User: The target is a TerB family tellurite resistance protein from Gammaproteobacteria. Where does this 88-residue minibinder sit on it?

Target: MAIPEDISEEVSAELSATLQHAISAADDELPVTLGVVQIMMEDDLLKRMSEVGVVDPANHTAVLAELDALIENFGDDVAADSFVRARASETLSAVIENYIDHTGEELPPTLGEVRRTMHNGLVAELIGVGELEDDEEQTLYDEIDRLVDLHGDAAPAEGFLAYP

Starting binder: SRRRRLRKEAYNVAFELVFDFAVEAKAEGKTDFVAEADELLEEALEIAGEILAKKYDPKDVEFQLKKVGYTLRRFARFARRRQEARAQ

Modelled complex:
């Protein structure tokens, strides 16, 4: 079963955030599957997401139904990260947030501006101060270049942060 | 890897602290991430750092908790936007 590259854009913000949490919280390095998330959500995951305000308690049934539909279409053994809304990785998101913090509120930064600054010394600077590891550098360049290629220079960078 | 394991452990420690603070806030009449979420998050990250530094190099702990903080801060912002929308 092929998973379309843009399927995550049709996933609700609440389900996407719940998937992201499950992936971040997993104790092992193996992928978290949709089936595993379903078990977690039927247990206490949705309650926990509601306690922190990420999921509206009135939406629990709808979020479960949405996940069930994804499982029916793609299987329960597919990786949940394919259904997190199209996002920069957590590491690239940290770089984007750093850029936003340093430019203040003057302009919404674009992917192209982030890419340009990353290639012009921002990543090297963050490695130098210990915010990034050396071995993340090429992966970050590849990732931002791919996002720009897919979505264009002018796309607002905030739209790609790893959370809603 | 050791770095990935640390980041996941850091996430879980910090998230559980944020969860505990949210439950306490709800008991005091609040229901979601509240206006003080940034201060609660910073407190949670500081406590998580102290816990993890007992097992891991403090420099590595600080690095991973900074990344974890970005994720949790975005969750707090999402929760705050939902709370504001419901208040209309």
């Amino acid at each position: 079963m092929a998973i379309p590259e843009d399927i995550s854009e049709e996933v609700s913000a609440e389900l996407s955030a719940t998937l992201q949490h499950a992936i971040s919280a997993a104790d092992d390095e193996l992928p978290v599957t949709l089936g595993v998330v379903q078990i977690m959500m039927e247990d206490d995951l949705l309650k926990r997401m509601s306690e922190v305000g990420v999921v509206d308690p009135a939406n629990h049934t709808a979020v479960l139904a949405e996940l069930d539909a994804l499982i029916e279409n793609f299987g329960d053994d597919v990786a949940a990260d394919s259904f997190v809304r199209a996002r920069a990785s957590e590491t690239l998101s940290a770089v984007i947030e750093n850029y936003i913090d340093h430019t203040g509120e003057e302009l919404p930064p674009t992917l192209g501006e982030v890419r340009r600054t990353m290639h012009n010394g921002l990543v090297a600077e963050l490695i130098g101060v210990g915010e990034l590891e050396d071995d993340e550098e090429q992966t970050l360049y590849d990732e931002i270049d791919r996002l720009v290629d897919l979505h264009g220079d002018a796309a607002p960078a905030e739209g790609f942060l790893a959370y809603p | 890897s050791r770095r990935r394991r640390l980041r996941k452990e850091a996430y879980n420690v910090a998230f559980e602290l944020v969860f505990d603070f949210a439950v306490e806030a709800k008991a005091e009449g609040k229901t979601d991430f509240v206006a003080e979420a940034d201060e609660l998050l910073e407190e949670a990250l500081e406590i998580a750092g102290e816990i993890l530094a007992k097992k891991y190099d403090p420099k590595d702990v600080e690095f991973q908790l900074k990344k974890v903080g970005y994720t949790l801060r975005r969750f707090a912002r999402f929760a705050r936007r939902r709370q504001e929308a419901r208040a209309q």

Advisor: Its first and third helices cover a site of helices and loops, where hydrophobic patches lie among many acidic side chains. All structures and binding outcomes here are computed predictions, not assay measurements.

User: Binder phenylalanine 75, in helix 3, touches target Ala17, His21, Val54 and Tyr163. Rate phenylalanine 75 to alanine as positive, negative or null for affinity.

Advisor: Strongly negative, by prediction. No reliable pose emerges, probably because a methyl group leaves this hydrophobic space underfilled. The starting design remains the current lead.

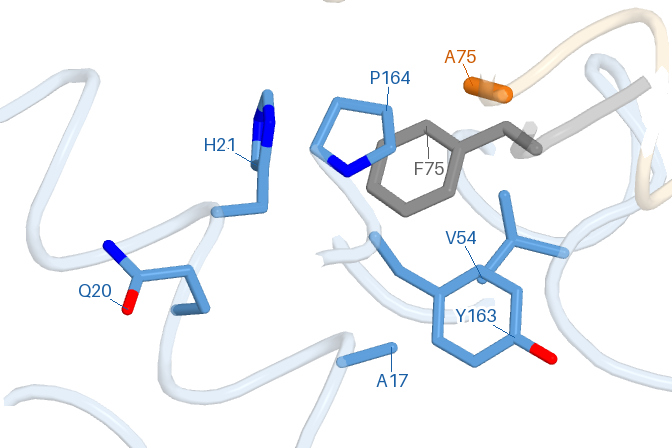
Phenylalanine 75 (gray) to alanine (orange), with target residues including Ala17, His21, Val54 and Tyr163 in blue. Each close-up shows one of several predicted models, with close polar atoms joined by dashes; only those that persist from model to model count as bonds in the text.

User: Alanine 22, in helix 1, grazes target Glu51 and Val52. Does the alanine 22 to glycine variant lose affinity?

Advisor: No, predicted affinity is preserved. Gly22 makes no lasting contact, while binder Phe15 picks up target Met49. The methyl seems dispensable, but the substitution is not kept.

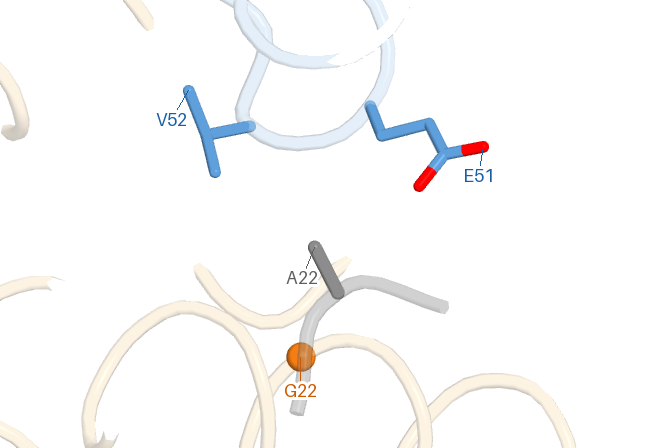
Alanine 22 to glycine, beside target Glu51 and Val52.

User: In helix 1, lysine 8 hydrogen-bonds to target Ile23's backbone, and valine 23 touches target Glu51. Is lysine 8 to arginine with valine 23 to leucine a gain or a loss?

Advisor: A predicted wash, so neither is kept. Arg8 lies against target Ala25, Ala26 and Asp27, and Leu23 still meets Glu51. Helix 3 loses some contacts, possibly offsetting any benefit.

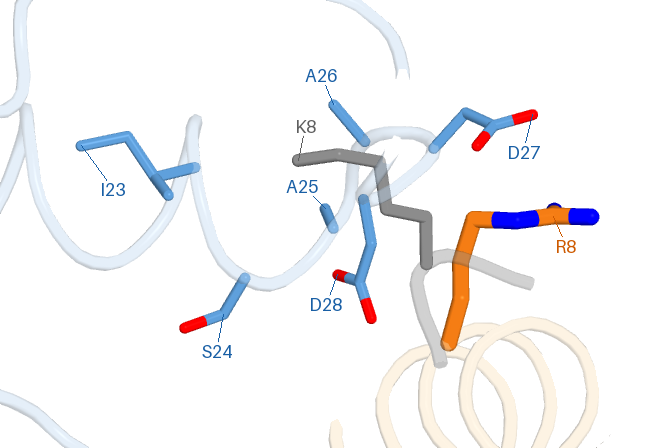
Lysine 8 to arginine, along target Ile23 through Asp28.

User: Arginine 4, in helix 1, has no stable target partner. What consequence does arginine 4 to glutamate have for binding?

Advisor: Essentially none is predicted, and the current lead stands. Glu4 also lacks a partner, which may be why reversing the charge is tolerated.

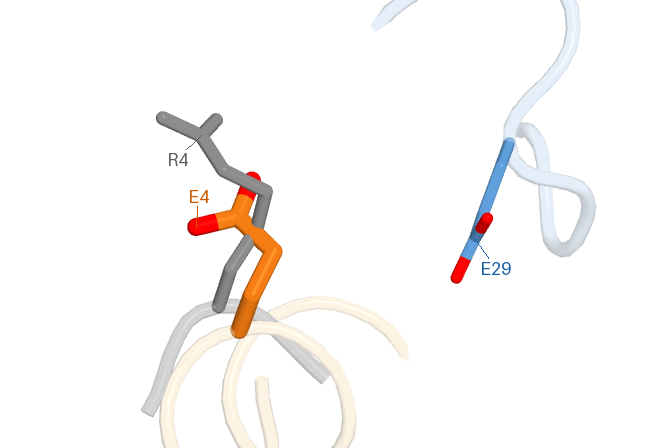
Arginine 4 to glutamate, with target Glu29.

User: Tyrosine 11, in helix 1, rests on target His21, Ser24 and Ala25, hydrogen-bonding to the histidine. How does tyrosine 11 to leucine rate?

Advisor: Strongly negative for computed affinity, with no dependable pose. Leucine lacks both the flat ring and the hydroxyl, and either loss could matter.

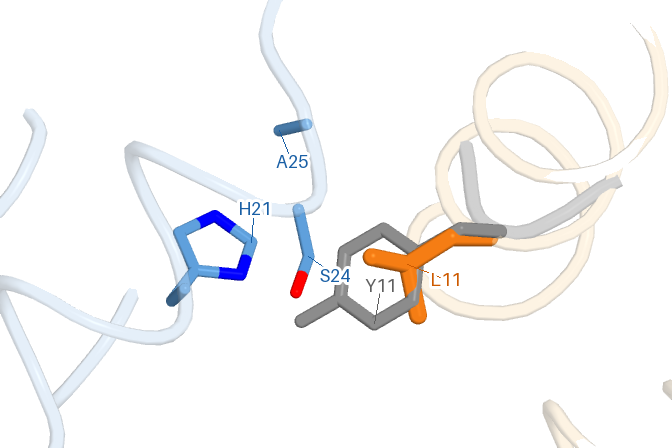
Tyrosine 11 to leucine, overlaid on the earlier pose, with target His21, Ser24 and Ala25.

User: Arginine 74, in helix 3, forms a salt bridge with target Glu97 and touches Leu161 and Tyr163. Does arginine 74 to isoleucine lose affinity?

Advisor: Yes, predicted affinity is lost, and the binder's placement becomes uncertain. Isoleucine presumably cannot replace arginine's reach and charge pairing.

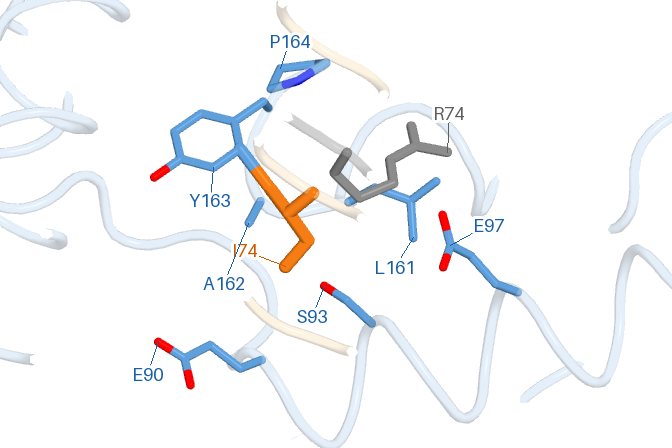
Arginine 74 to isoleucine, near target Glu97, Leu161 and Tyr163.

User: At those same positions, is arginine 4 to glutamate with arginine 74 to proline a gain or a loss?

Advisor: A large predicted loss, without a trustworthy pose. Glu4 alone is neutral, so suspicion falls on proline, which removes the salt bridge and probably disrupts helix 3.

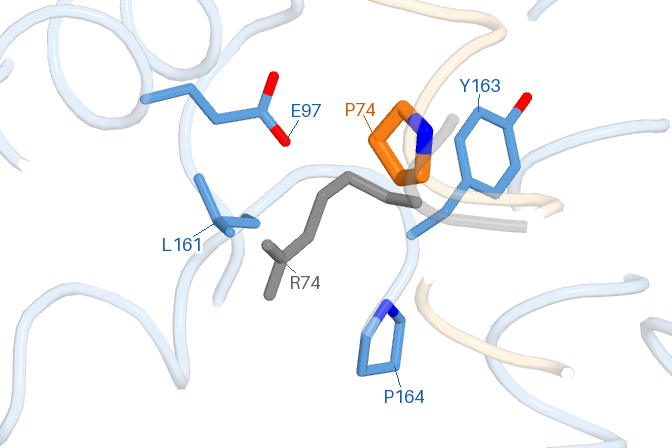
Arginine 74 to proline, near target Glu97, Leu161, Tyr163 and Pro164.

User: Arginine 7, in helix 1, pairs with target Glu90. What does arginine 7 to tyrosine do to binding?

Advisor: Predicted binding becomes stronger, making this the current lead. Tyr7 rests against target Ser24 and hydrogen-bonds to it, while binder Lys8 gains target Ala26 and Asp27. Better seating of helix 1 may outweigh the lost salt bridge and reduced packing by binder Phe63.

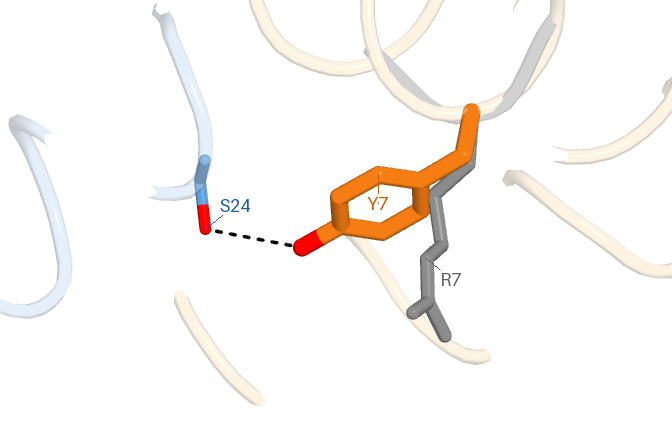
Arginine 7 to tyrosine beside target Ser24, with the old binder overlaid on the new pose.

User: Phenylalanine 19, in helix 1, contacts target Arg48, Glu51 and Val52. Rate phenylalanine 19 to tyrosine.

Advisor: Null for modelled affinity, and not adopted. The ring keeps the same neighbors, and the hydroxyl apparently adds nothing useful.

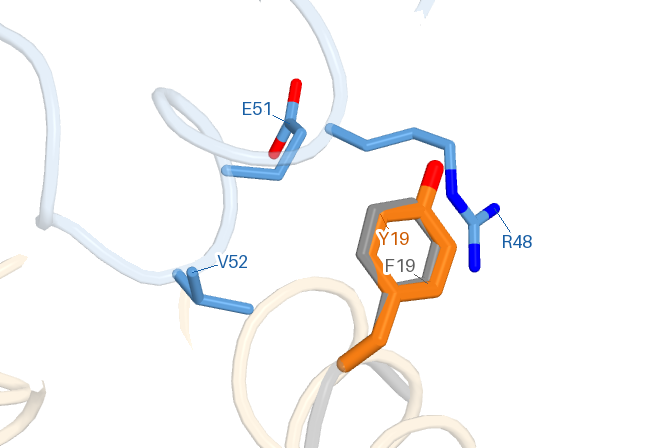
Phenylalanine 19 to tyrosine near target Arg48, Glu51 and Val52, with the old binder overlaid on the new pose.

User: Arginine 82, in helix 3, forms a salt bridge with target Glu14 and touches Asp56. Does arginine 82 to leucine lose affinity?

Advisor: No, it gains predicted affinity and joins Tyr7 in the current lead. Leu82 nestles against target Glu14 and Val54, suggesting that nonpolar packing serves better here than charge pairing. Binder Tyr7 loses target Ser24, so that contact seems inessential.

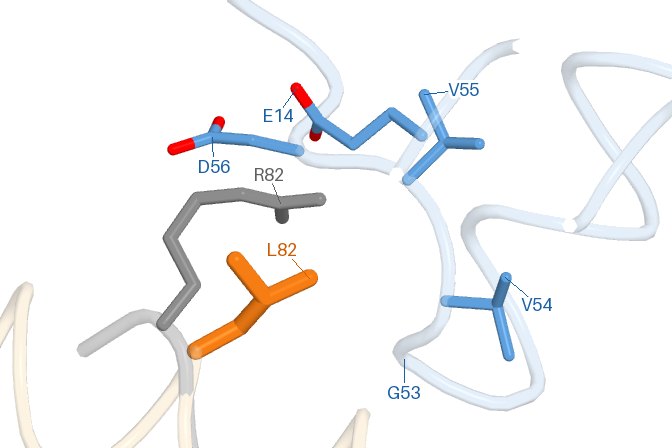
Arginine 82 to leucine, among target Glu14, Val54, Val55 and Asp56.

User: Arginine 74 now also hydrogen-bonds to target Ala162's backbone, while still pairing with Glu97. Is arginine 74 to phenylalanine a gain or a loss?

Advisor: A large computed loss. The ring meets target Gln20 and Tyr163 but makes neither polar interaction. Together with isoleucine and proline, this suggests that nonpolar bulk cannot replace the long, positive side chain.

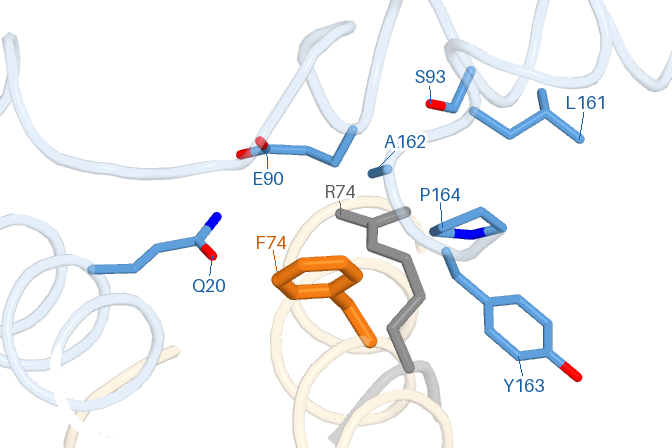
Arginine 74 to phenylalanine, near target Gln20, Ala162 and Tyr163.

User: In helix 3, glutamine 64 has no persistent contact, while phenylalanine 75 touches target Ala17, Gln20, His21, Val54 and Tyr163. What follows from glutamine 64 to alanine with phenylalanine 75 to leucine?

Advisor: Predicted binding becomes much stronger, and both enter the current lead. Ala64 stays off the target, and Leu75 retains Val54 and Tyr163. Binder Arg3, Phe63 and Lys67 gain target Glu131, Val129 and Ala94, respectively. Leucine may fill space that alanine at 75 cannot, and Ala64 may steady the helix, but neither substitution can be credited alone.

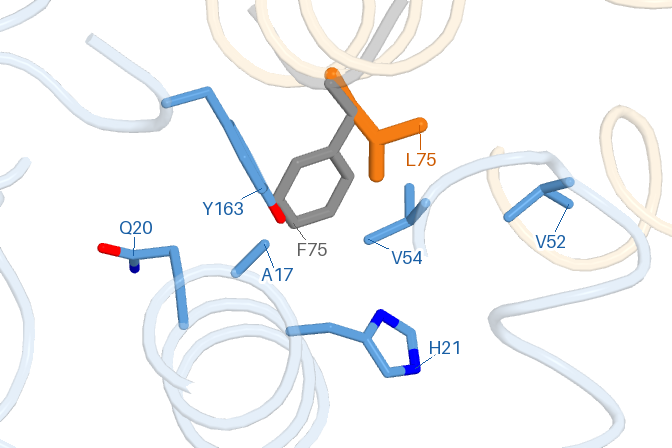
Phenylalanine 75 to leucine, among target Ala17, His21, Val54 and Tyr163.

User: Phenylalanine 78, in helix 3, covers target Ala13, Ala17, Val54 and Tyr163. Rate phenylalanine 78 to arginine.

Advisor: Strongly negative for expected affinity. The binder shifts, and Arg78 retains only Ala13. A charged group probably suits this hydrophobic patch poorly.

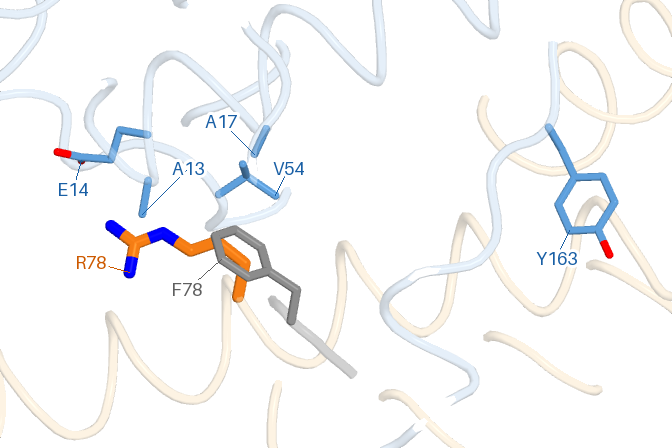
Phenylalanine 78 to arginine, near target Ala13, Ala17, Val54 and Tyr163.

User: Tyrosine 70, in helix 3, lies against target Ala94 and Glu97 and hydrogen-bonds to Asp101. Does tyrosine 70 to arginine lose affinity?

Advisor: Yes, predicted affinity falls sharply. Arg70 keeps Ala94 and pairs with target Glu131, which apparently cannot repay the lost ring packing and hydrogen bond.

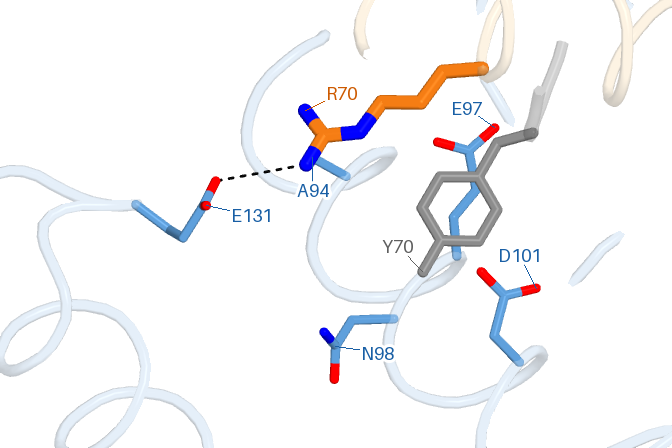
Tyrosine 70 to arginine, among target Ala94, Glu97, Asp101 and Glu131.

User: Asparagine 12, in helix 1, hydrogen-bonds to target Ala25's backbone, and phenylalanine 78 covers its hydrophobic patch. Is asparagine 12 to leucine with phenylalanine 78 to arginine a gain or a loss?

Advisor: A large predicted loss, with no convincing pose. Leucine's side chain cannot make that hydrogen bond, but Arg78 is very damaging alone, so Leu12's effect is unresolved.

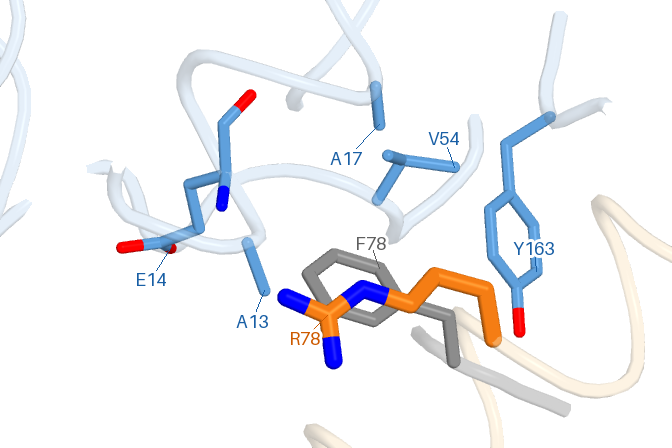
Phenylalanine 78 to arginine in the paired variant, near target Ala13, Ala17, Val54 and Tyr163.

User: Lysine 66, in helix 3, forms a salt bridge with target Glu131. What consequence does lysine 66 to glutamate have?

Advisor: Modelled binding becomes much weaker. Glu66 finds no stable partner, the binder moves, and its Arg3 loses hold of the target loop around Glu131. Repulsion from that acidic loop is a plausible cause.

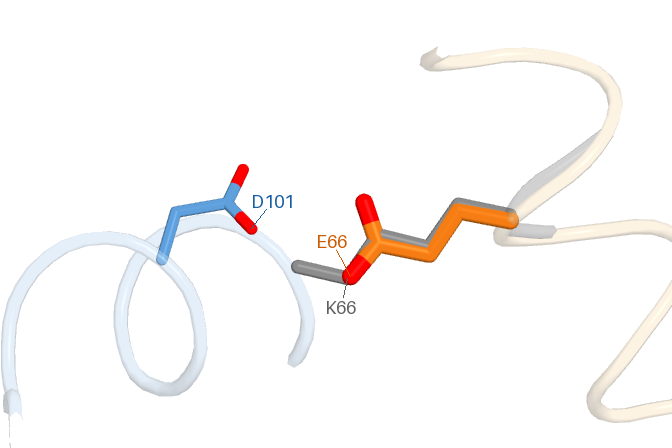
Lysine 66 to glutamate with target Asp101, the old binder overlaid on the new pose.

User: Which design comes out best overall?

Advisor: The one combining arginine 7 to tyrosine, glutamine 64 to alanine, phenylalanine 75 to leucine and arginine 82 to leucine. Its interface is confidently modelled, and it is predicted to bind far better than the start.

Final binder: SRRRRLYKEAYNVAFELVFDFAVEAKAEGKTDFVAEADELLEEALEIAGEILAKKYDPKDVEFALKKVGYTLRRLARFARRLQEARAQ

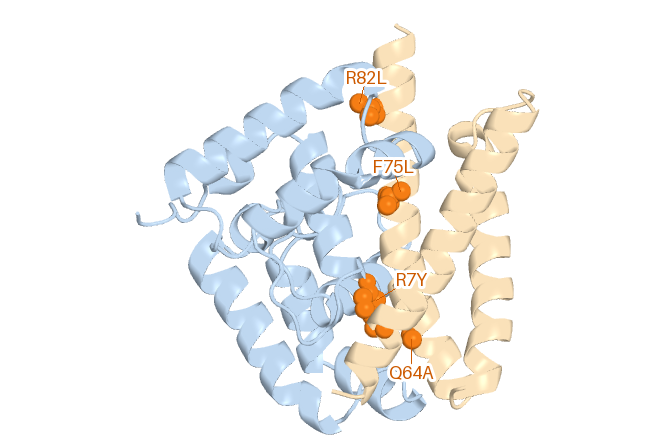
The final complex, with the target pale blue, the binder pale orange and the substituted side chains as orange spheres.

User: What does this target want from a binder?

Advisor: On helix 1, the predictions favor tyrosine at 7, and Tyr11 against target His21. Position 19 accepts phenylalanine or tyrosine, and the substitutions at 4, 8, 22 and 23 appear to matter little.

On helix 3, they favor hydrophobic Leu75, Phe78 and Leu82 around target Val54, Val55 and Tyr163, though Leu75 is supported only alongside Ala64. They also favor Tyr70 reaching target Asp101, and positive Lys66 and Arg74 facing target Glu131 and Glu97.

They argue against shrinking 75 to alanine, putting leucine at 11, making 74 nonpolar or reversing the charge at 66. Despite the target's acidity, arginine fares poorly in place of the rings at 70 and 78, so positive charge seems useful only at particular positions.